# Substitutions in a minibinder against a Streptomyces DUF5753 protein

The target was a DUF5753 domain-containing protein from Streptomyces, and the sequence used may represent just one domain of it.

Target sequence: MGHQIIKQPDGRLAVFSSVVDAFVIVDATPDELVEWYAEEAAQDARDRTQRLLDKLHSGGAELVYGRRALTWEEASQMNEEHGSDLA

The starting design was a helical minibinder of 88 residues: SREIFEIHIAYAQRFEERAARSGPAFRRLYVKGVEFIAQSMLRKAARSREDLRVLREIIAEAAREAKLPEIRAIYERFLRLIDEELRR

Co-folded model of the target and the binder:
């Protein structure tokens, strides 16, 4: 992985990145660091989802998932066939 | 080399984009990160005058493209540091 959390001598937290060989966050409280990691994960998820949607629009679901996309009707039918197993 | 510096600049540009969307506390964290990324590039470039010249070109363009004044100020400061190093 490219990031490490490192405790500073004063008790605050830093994040070191091996991608740039540098600290990229310094002087963070634990709450700030938790929020930073959460925000970074949220942004990465948004970016990944947008790229997926762009590919679906331009190339269709088969290109993205490697198989023919289910229609709503097909997926609904499969869901009904398996849903009784959970009851 | 130029490829390494371009990787660093891309990382810093992502930080600027996130700083622009952040409140004051996270903006400060991201801006400080840009400063450290610039320091890392300078350490790597200081090994050769050719790398310093390449870095200078890259930082000059980054400064012109910077959208936040504190980010532009970081890049302008590093241009002066690079110029000082080239005069040695």
């Amino acid at each position: 992985m490219g990031h490490q959390i490192i405790k500073q001598p004063d008790g605050r937290l830093a994040v070191f990145s091996s991608v740039v060989d540098a600290f990229v966050i310094v002087d963070a409280t634990p709450d700030e660091l938790v929020e930073w990691y959460a925000e970074e994960a949220a942004q990465d998820a948004r970016d990944r989802t947008q790229r997926l949607l762009d590919k679906l629009h331009s190339g269709g679901a088969e290109l993205v998932y490697g198989r023919r996309a289910l229609t709503w009707e097909e997926a609904s039918q499969m869901n009904e066939e398996h849903g009784s197993d959970l009851a | 080399s130029r490829e390494i510096f371009e990787i660093h600049i891309a990382y810093a540009q992502r930080f600027e984009e996130r700083a622009a969307r952040s409140g004051p506390a996270f903006r400060r964290l991201y801006v400080k990160g840009v400063e450290f990324i610039a320091q890392s590039m300078l350490r790597k470039a200081a090994r050769s005058r050719e790398d310093l010249r390449v870095l200078r070109e890259i930082i000059a363009e980054a400064a012109r493209e910077a959208k936040l004044p504190e980010i532009r100020a970081i890049y302008e400061r590093f241009l002066r540091l690079i110029d000082e190093e080239l005069r040695r």

The site had two parts. Target strands and loops supplied His3, Ser17 and a largely hydrophobic stretch from Val19 to Ala28, interrupted by Asp21 and Asp27. Beside them, a helical surface presented Trp36 and Gln43 among the acidic Glu32, Glu35, Glu39, Glu40, Asp44 and Asp47. The binder faced this site with its first two helices.

All structures and outcomes below are predictions from a structural model and have not been verified by measurement. Each design was made from, and compared with, the best one so far, called the working design.

## F15S

In the F15S variant, the binder's predicted hold on the target was weaker. Phe15, on binder helix 1, had rested against target Val24; with serine, the model could not place the binder reliably. A small polar side chain probably left that hydrophobic surface poorly covered, and the starting sequence remained the working design.

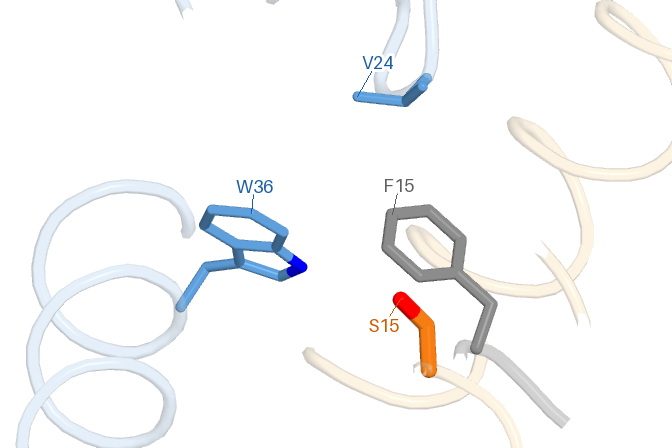
F15S beside target Val24 and Trp36, with the old side chain in gray, the new one in orange and target residues in blue. These views use one predicted model apiece and draw its polar contacts as dashes; the text counts only contacts that most of the models share.

## R21E

Predicted affinity for the R21E variant stayed about the same. Arg21 on binder helix 1 had hydrogen-bonded to target Gln43, which glutamate only grazed. That bond seemed to matter little here, and the substitution was not kept.

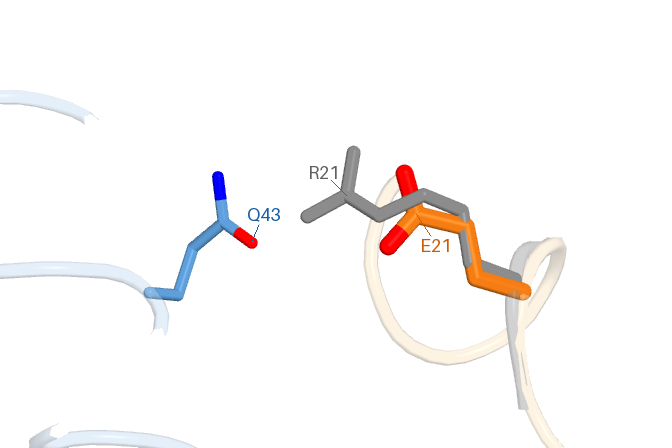
R21E with target Gln43.

## G33Q/S40L/R43H

In the G33Q/S40L/R43H variant, modelled recognition of the target was poorer. On binder helix 2, Gly33 had lain just within reach of target Phe23 and Val24, while Ser40 and Arg43 had hydrogen-bonded to the backbone of target Val20 and Asp21, respectively. The variant had no dependable binding geometry and was dropped. Leucine cannot replace a hydroxyl's hydrogen bond, and glutamine may have crowded the space left by glycine, but the effects could not be separated.

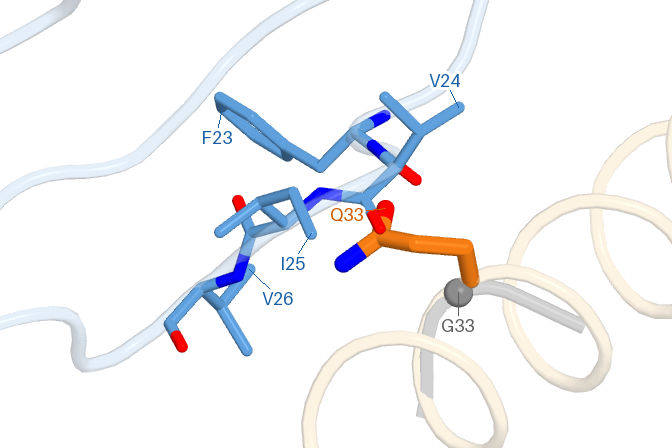
G33Q, with the variant laid onto the earlier design's pose, near target Phe23, Val24, Ile25 and Val26.

## Y11F/R18K/K44M

Per the run, Y11F/R18K/K44M appeared to compromise predicted binding. Binder Tyr11 had hydrogen-bonded to target His3 while lying against Ser17, Val19, Val20 and Val24. Binder Arg18 had formed salt bridges with target Glu40, Asp44 and Asp47, and binder Lys44 with target Asp21. The variant's placement was uncertain, and it was set aside. The missing hydroxyl, the shorter cation at position 18 or the lost charge at 44 could each have contributed.

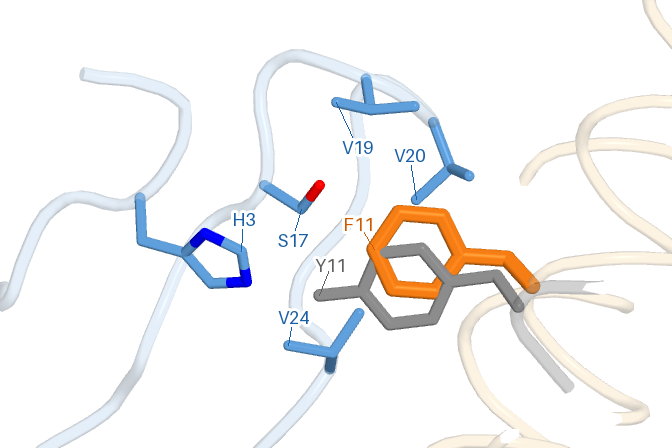
Y11F among target His3, Ser17, Val19, Val20 and Val24.

## A46S

For the A46S variant, computed binding to the target probably persisted unchanged. Neither alanine nor serine at this position on binder helix 2 made lasting contact with the target, so the added hydroxyl had no evident partner there. Ala46 was retained.

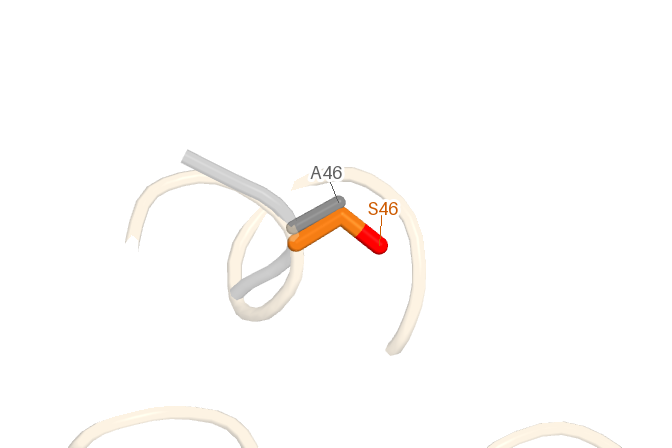
A46S, with no target residue close enough to be drawn.

## I7L

In the I7L variant, the binder's modelled hold on the target was essentially unchanged. Ile7 on binder helix 1 had only brushed target Val19, whereas leucine settled against it. Closer hydrophobic contact here brought no clear benefit, and the working design kept isoleucine.

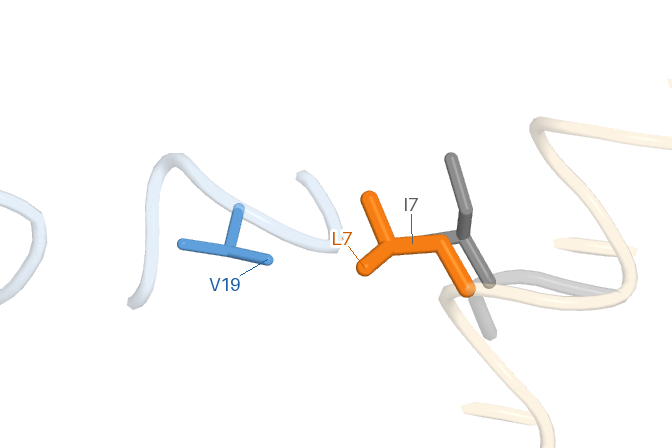
I7L next to target Val19.

## R18Q/A25W/L29W

Predicted affinity for the R18Q/A25W/L29W variant stayed roughly level. Binder Gln18 gave up arginine's salt bridges but hydrogen-bonded to target Glu40 and still touched Gln43. On binder helix 2, Trp25 lay against target Glu32, which alanine had scarcely reached. Binder Trp29 extended leucine's contact with target Ile25 to Ala28, Glu32 and Trp36. Added packing may have offset lost charge pairing, or neither may have mattered much. None of the substitutions was kept.

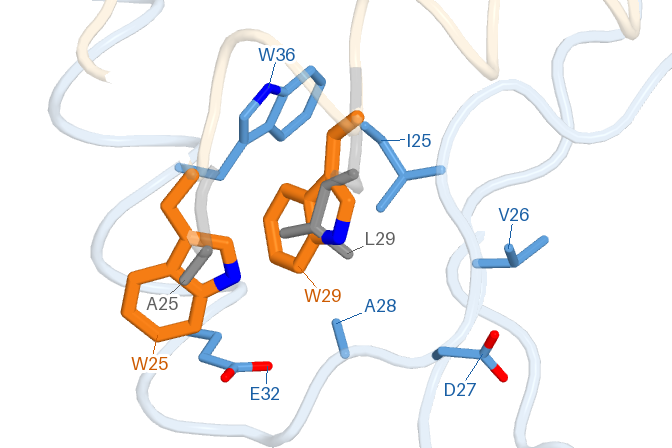
L29W and A25W with target Ile25, Val26, Asp27, Ala28, Glu32 and Trp36.

## L29K

In the L29K variant, predicted recognition of the target was far better. Binder Leu29 had simply rested on target Ile25. Lysine instead hydrogen-bonded to the backbone of target Val26 and Asp27 and formed a salt bridge with Glu32. Its long, flexible chain apparently put a positive charge where loop carbonyls and a carboxylate could share it, outweighing the like charge of nearby target Arg12.

Elsewhere, binder Phe15 gained contact with target Ile25, and binder Arg18 lost its packing against target Gln43. This became the working design.

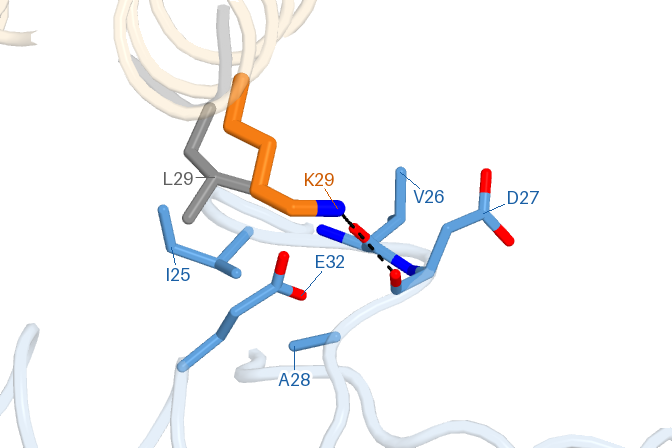
L29K with target Ile25, Val26, Asp27, Ala28 and Glu32.

## I7V/R18P/G33K

Per the run, I7V/R18P/G33K appeared to compromise predicted binding severely. Binder Ile7 and Gly33 had been in marginal contact with target Val19 and Val24, respectively, while binder Arg18 had touched target Glu39 and paired with Glu40. No convincing complex emerged for the variant, which was discarded. Proline could have disrupted helix 1, and lysine might not have fitted in glycine's place, but neither was tested alone.

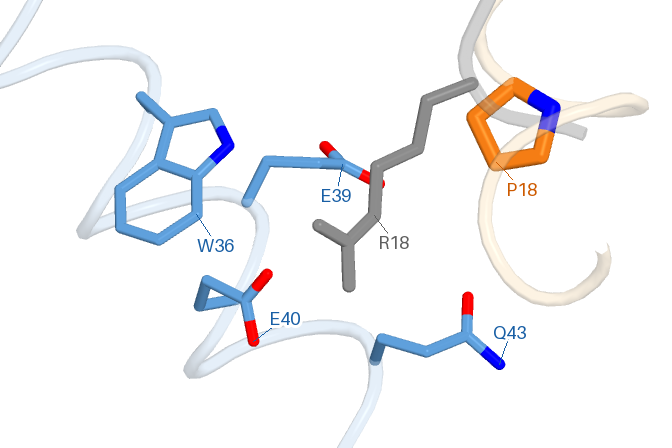
R18P, with the variant laid onto the earlier design's pose, near target Trp36, Glu39, Glu40 and Gln43.

## F15Y/R18F/A25R

For the F15Y/R18F/A25R variant, modelled binding to the target probably improved. Binder Tyr15 preserved phenylalanine's packing on target Val24 and Ile25 and added hydrogen bonds to Trp36 and Glu40. Binder Phe18 traded a salt bridge for packing along target Glu39, Glu40 and Gln43; even charged side chains offer carbon stems for a ring to cover. Binder Arg25 formed a salt bridge with target Glu32, where alanine had made no persistent contact.

Binder Tyr11 also gained a hydrogen bond to target Ser17, binder Arg14 a salt bridge with target Asp47, and binder Phe26 contact with target Trp36. The gain could not be assigned to any one substitution, and all three entered the working design.

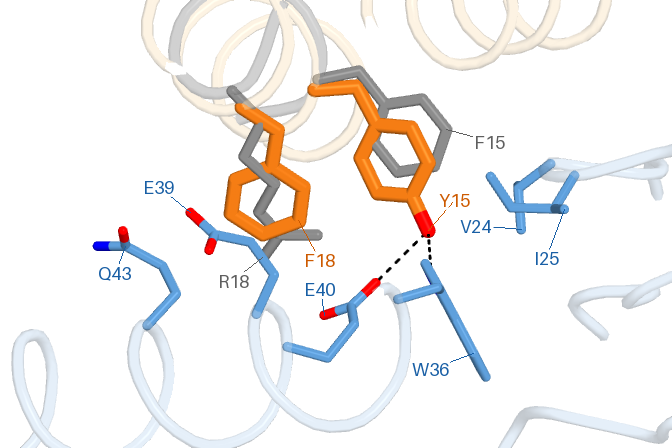
F15Y and R18F with target Val24, Ile25, Trp36, Glu39, Glu40 and Gln43.

## R21V/F26L/Y30V

In the R21V/F26L/Y30V variant, the binder's expected hold on the target was weaker. Binder Val21 touched target Glu39 but lost arginine's salt bridge to it and hydrogen bond to Gln43. Binder Leu26 still met target Glu32 and Glu35 but no longer Trp36, and binder Val30 hardly reached target Ile25 and Trp36, which tyrosine had covered. Binder Tyr15 also lost its hydrogen bond to target Trp36.

Although binder Tyr15 and Phe18 picked up packing against that tryptophan, the smaller side chains plausibly left the region less well filled. The working design stood.

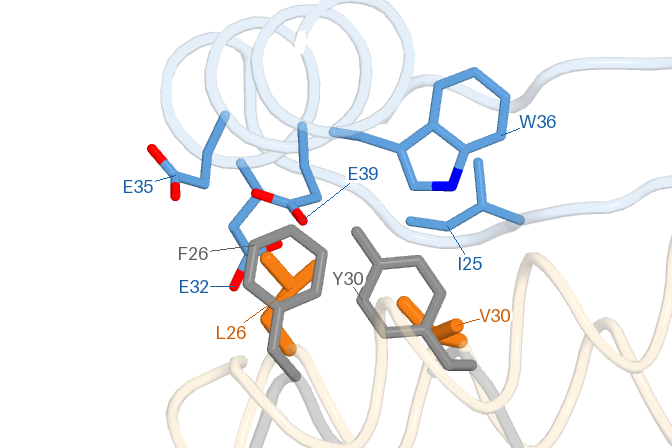
F26L and Y30V with target Ile25, Glu32, Glu35, Trp36 and Glu39.

## Y15F/R25A/F36M

Predicted affinity for the Y15F/R25A/F36M variant went down. Restoring binder Phe15 removed the hydrogen bonds to target Trp36 and Glu40, and restoring binder Ala25 removed a salt bridge to target Glu32. Met36 on binder helix 2 kept phenylalanine's contacts with target Phe23 and Val26 and added Val24. Hydrogen bonds from binder Tyr11 to target Ser17 and from binder Lys29 to target Val26 also disappeared. The polar losses offered one explanation, though removing the ring at position 36 could also have counted. The variant was not kept.

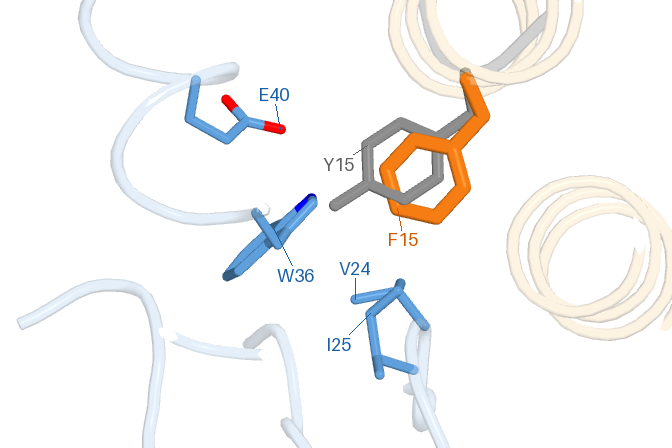
Y15F with target Val24, Ile25, Trp36 and Glu40.

## F36L

In the F36L variant, computed recognition of the target was poorer. Leucine met the same target residues as binder Phe36, namely Phe23 and Val26, so the local contacts did not explain the decline. Farther away, binder Tyr15 lost packing on target Glu40 and binder Phe26 on target Trp36. The broader ring may have helped seat the whole binder, and Phe36 stayed.

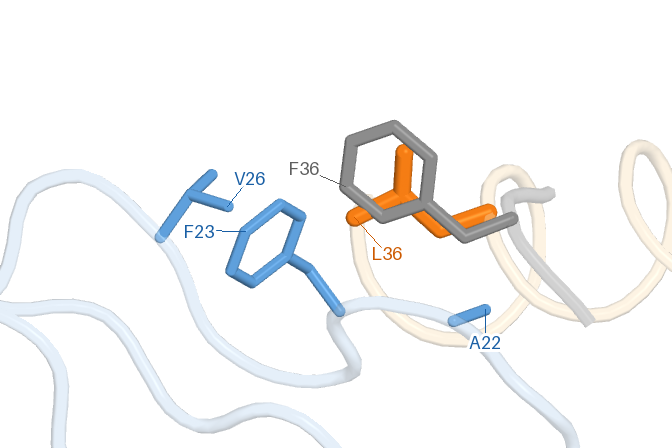
F36L with target Ala22, Phe23 and Val26.

## F18G/K29L/S40A

Per the run, F18G/K29L/S40A appeared to weaken predicted binding greatly. The substitutions removed the binder's ring against target Glu39, Glu40 and Gln43, its amine at the target loop and Glu32, and its hydroxyl at the target Val20 backbone. The model found no trustworthy arrangement, and the variant was dropped. Reversing L29K was a likely contributor, and glycine may also have loosened helix 1.

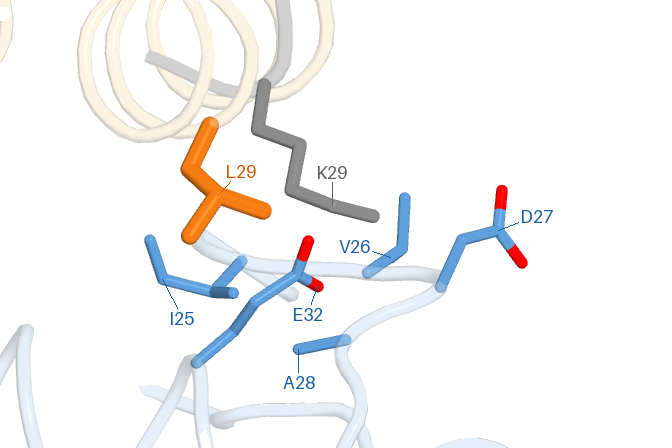
K29L with target Ile25, Val26, Asp27, Ala28 and Glu32.

## K29N

For the K29N variant, modelled binding to the target probably deteriorated sharply. Binder Asn29 only skimmed target Val24, Ile25, Val26 and Glu32, without lysine's backbone hydrogen bonds or salt bridge. Packing by binder Tyr15 and Phe26 was disturbed too, and binder Arg25 came near the like-charged target Arg12. Polarity alone was evidently insufficient: the position seemed to call for reach and positive charge. Lys29 was retained.

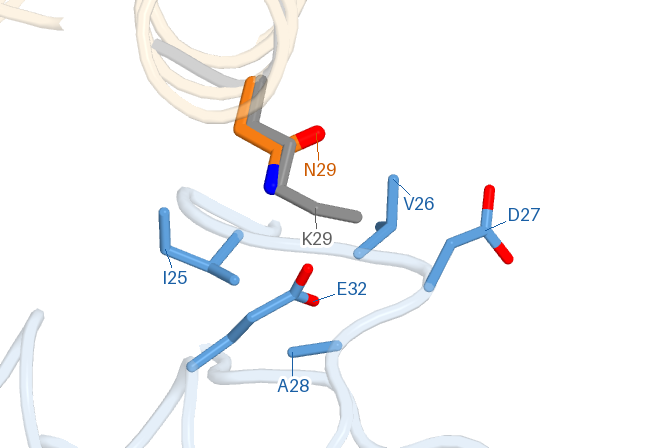
K29N with target Ile25, Val26, Asp27, Ala28 and Glu32.

## F26M

In the F26M variant, the binder's predicted hold on the target was stronger. Methionine lay against target Glu32, Glu35 and Trp36, just as binder Phe26 had, and binder Arg14 gained a hydrogen bond to the target Glu40 backbone. The local contacts gave no clear explanation, though a long, flexible side chain may have fitted the target helix more comfortably. This became the working design.

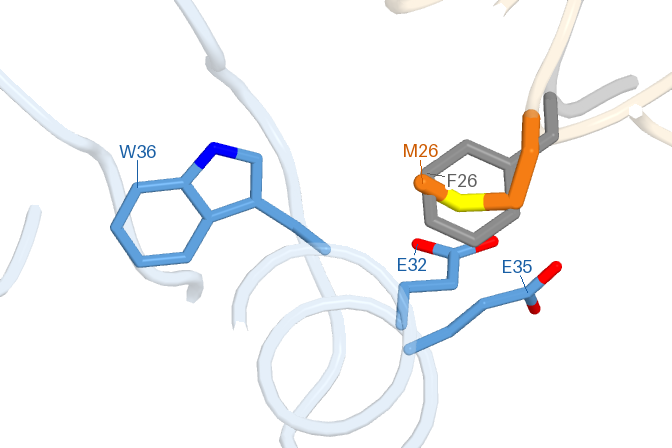
F26M with target Glu32, Glu35 and Trp36.

## R14Q/R21E/K29N

Predicted affinity for the R14Q/R21E/K29N variant went down steeply. Binder Gln14 hydrogen-bonded to target Glu40 and touched Gln43 but lacked arginine's salt bridges with Glu40, Asp44 and Asp47. Binder Glu21 put a negative charge beside target Glu39, formerly a salt-bridge partner. Binder Asn29 again failed to bond to the target loop or Glu32, although binder Arg25 now reached the target Asp27 backbone. K29N alone had caused a large predicted loss, so the others' share was unclear. The variant was not adopted.

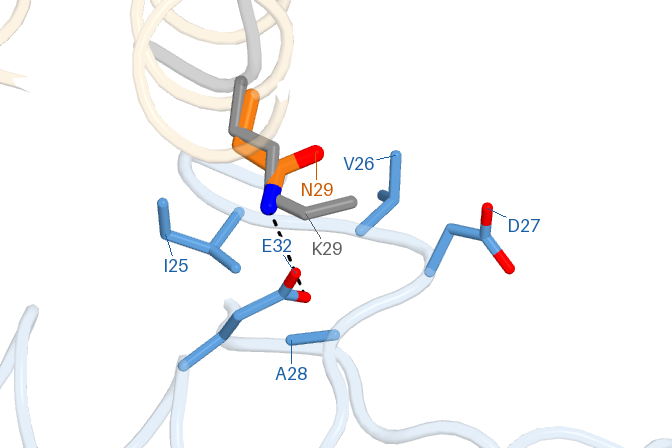
K29N with target Ile25, Val26, Asp27, Ala28 and Glu32.

## The best design

The best design overall carried F15Y/R18F/A25R/F26M/L29K. It was predicted to bind far better than the starting design, with a confidently modelled interface.

Final sequence: SREIFEIHIAYAQRYEEFAARSGPRMRRKYVKGVEFIAQSMLRKAARSREDLRVLREIIAEAAREAKLPEIRAIYERFLRLIDEELRR

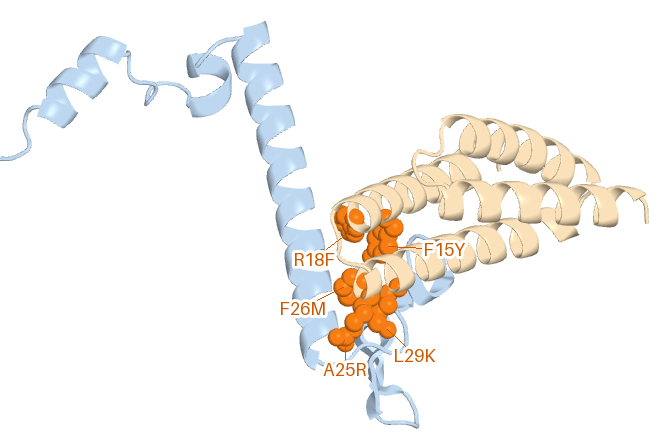
The whole final complex, with the target in pale blue, the binder in pale orange and the side chains that differ from the start as orange spheres.

## What this target wants from a binder

The predictions most clearly favored lysine at binder position 29, bridging the target's loop backbone and Glu32. Single substitutions also supported methionine at 26, against the target helix, and phenylalanine at 36, against target Phe23 and Val26. Position 15 favored an aromatic ring over target Val24. Tyrosine there, adding hydrogen bonds, was favored as a group with binder Phe18 and Arg25.

Other binder residues carried the modelled interface without being tested alone. His8, Tyr11, Tyr30 and Ile37 covered the target's hydrophobic stretch, Ser40 bonded to its backbone, and Arg14 and Lys44 paired with its acidic side chains. Conservative changes at binder positions 7 and 46 made little difference, as did reversing the charge at 21 in the starting design.

The predictions argued against asparagine or leucine at binder position 29, serine at 15 and leucine at 36. On evidence from combined substitutions only, they also discouraged proline or glycine at 18, large side chains at 33, loss of the hydroxyl at 40, and leucine at 26 together with valine at 30. Overall, they favored well-filled hydrophobic contacts bordered by positive charges that could reach specific partners on the target.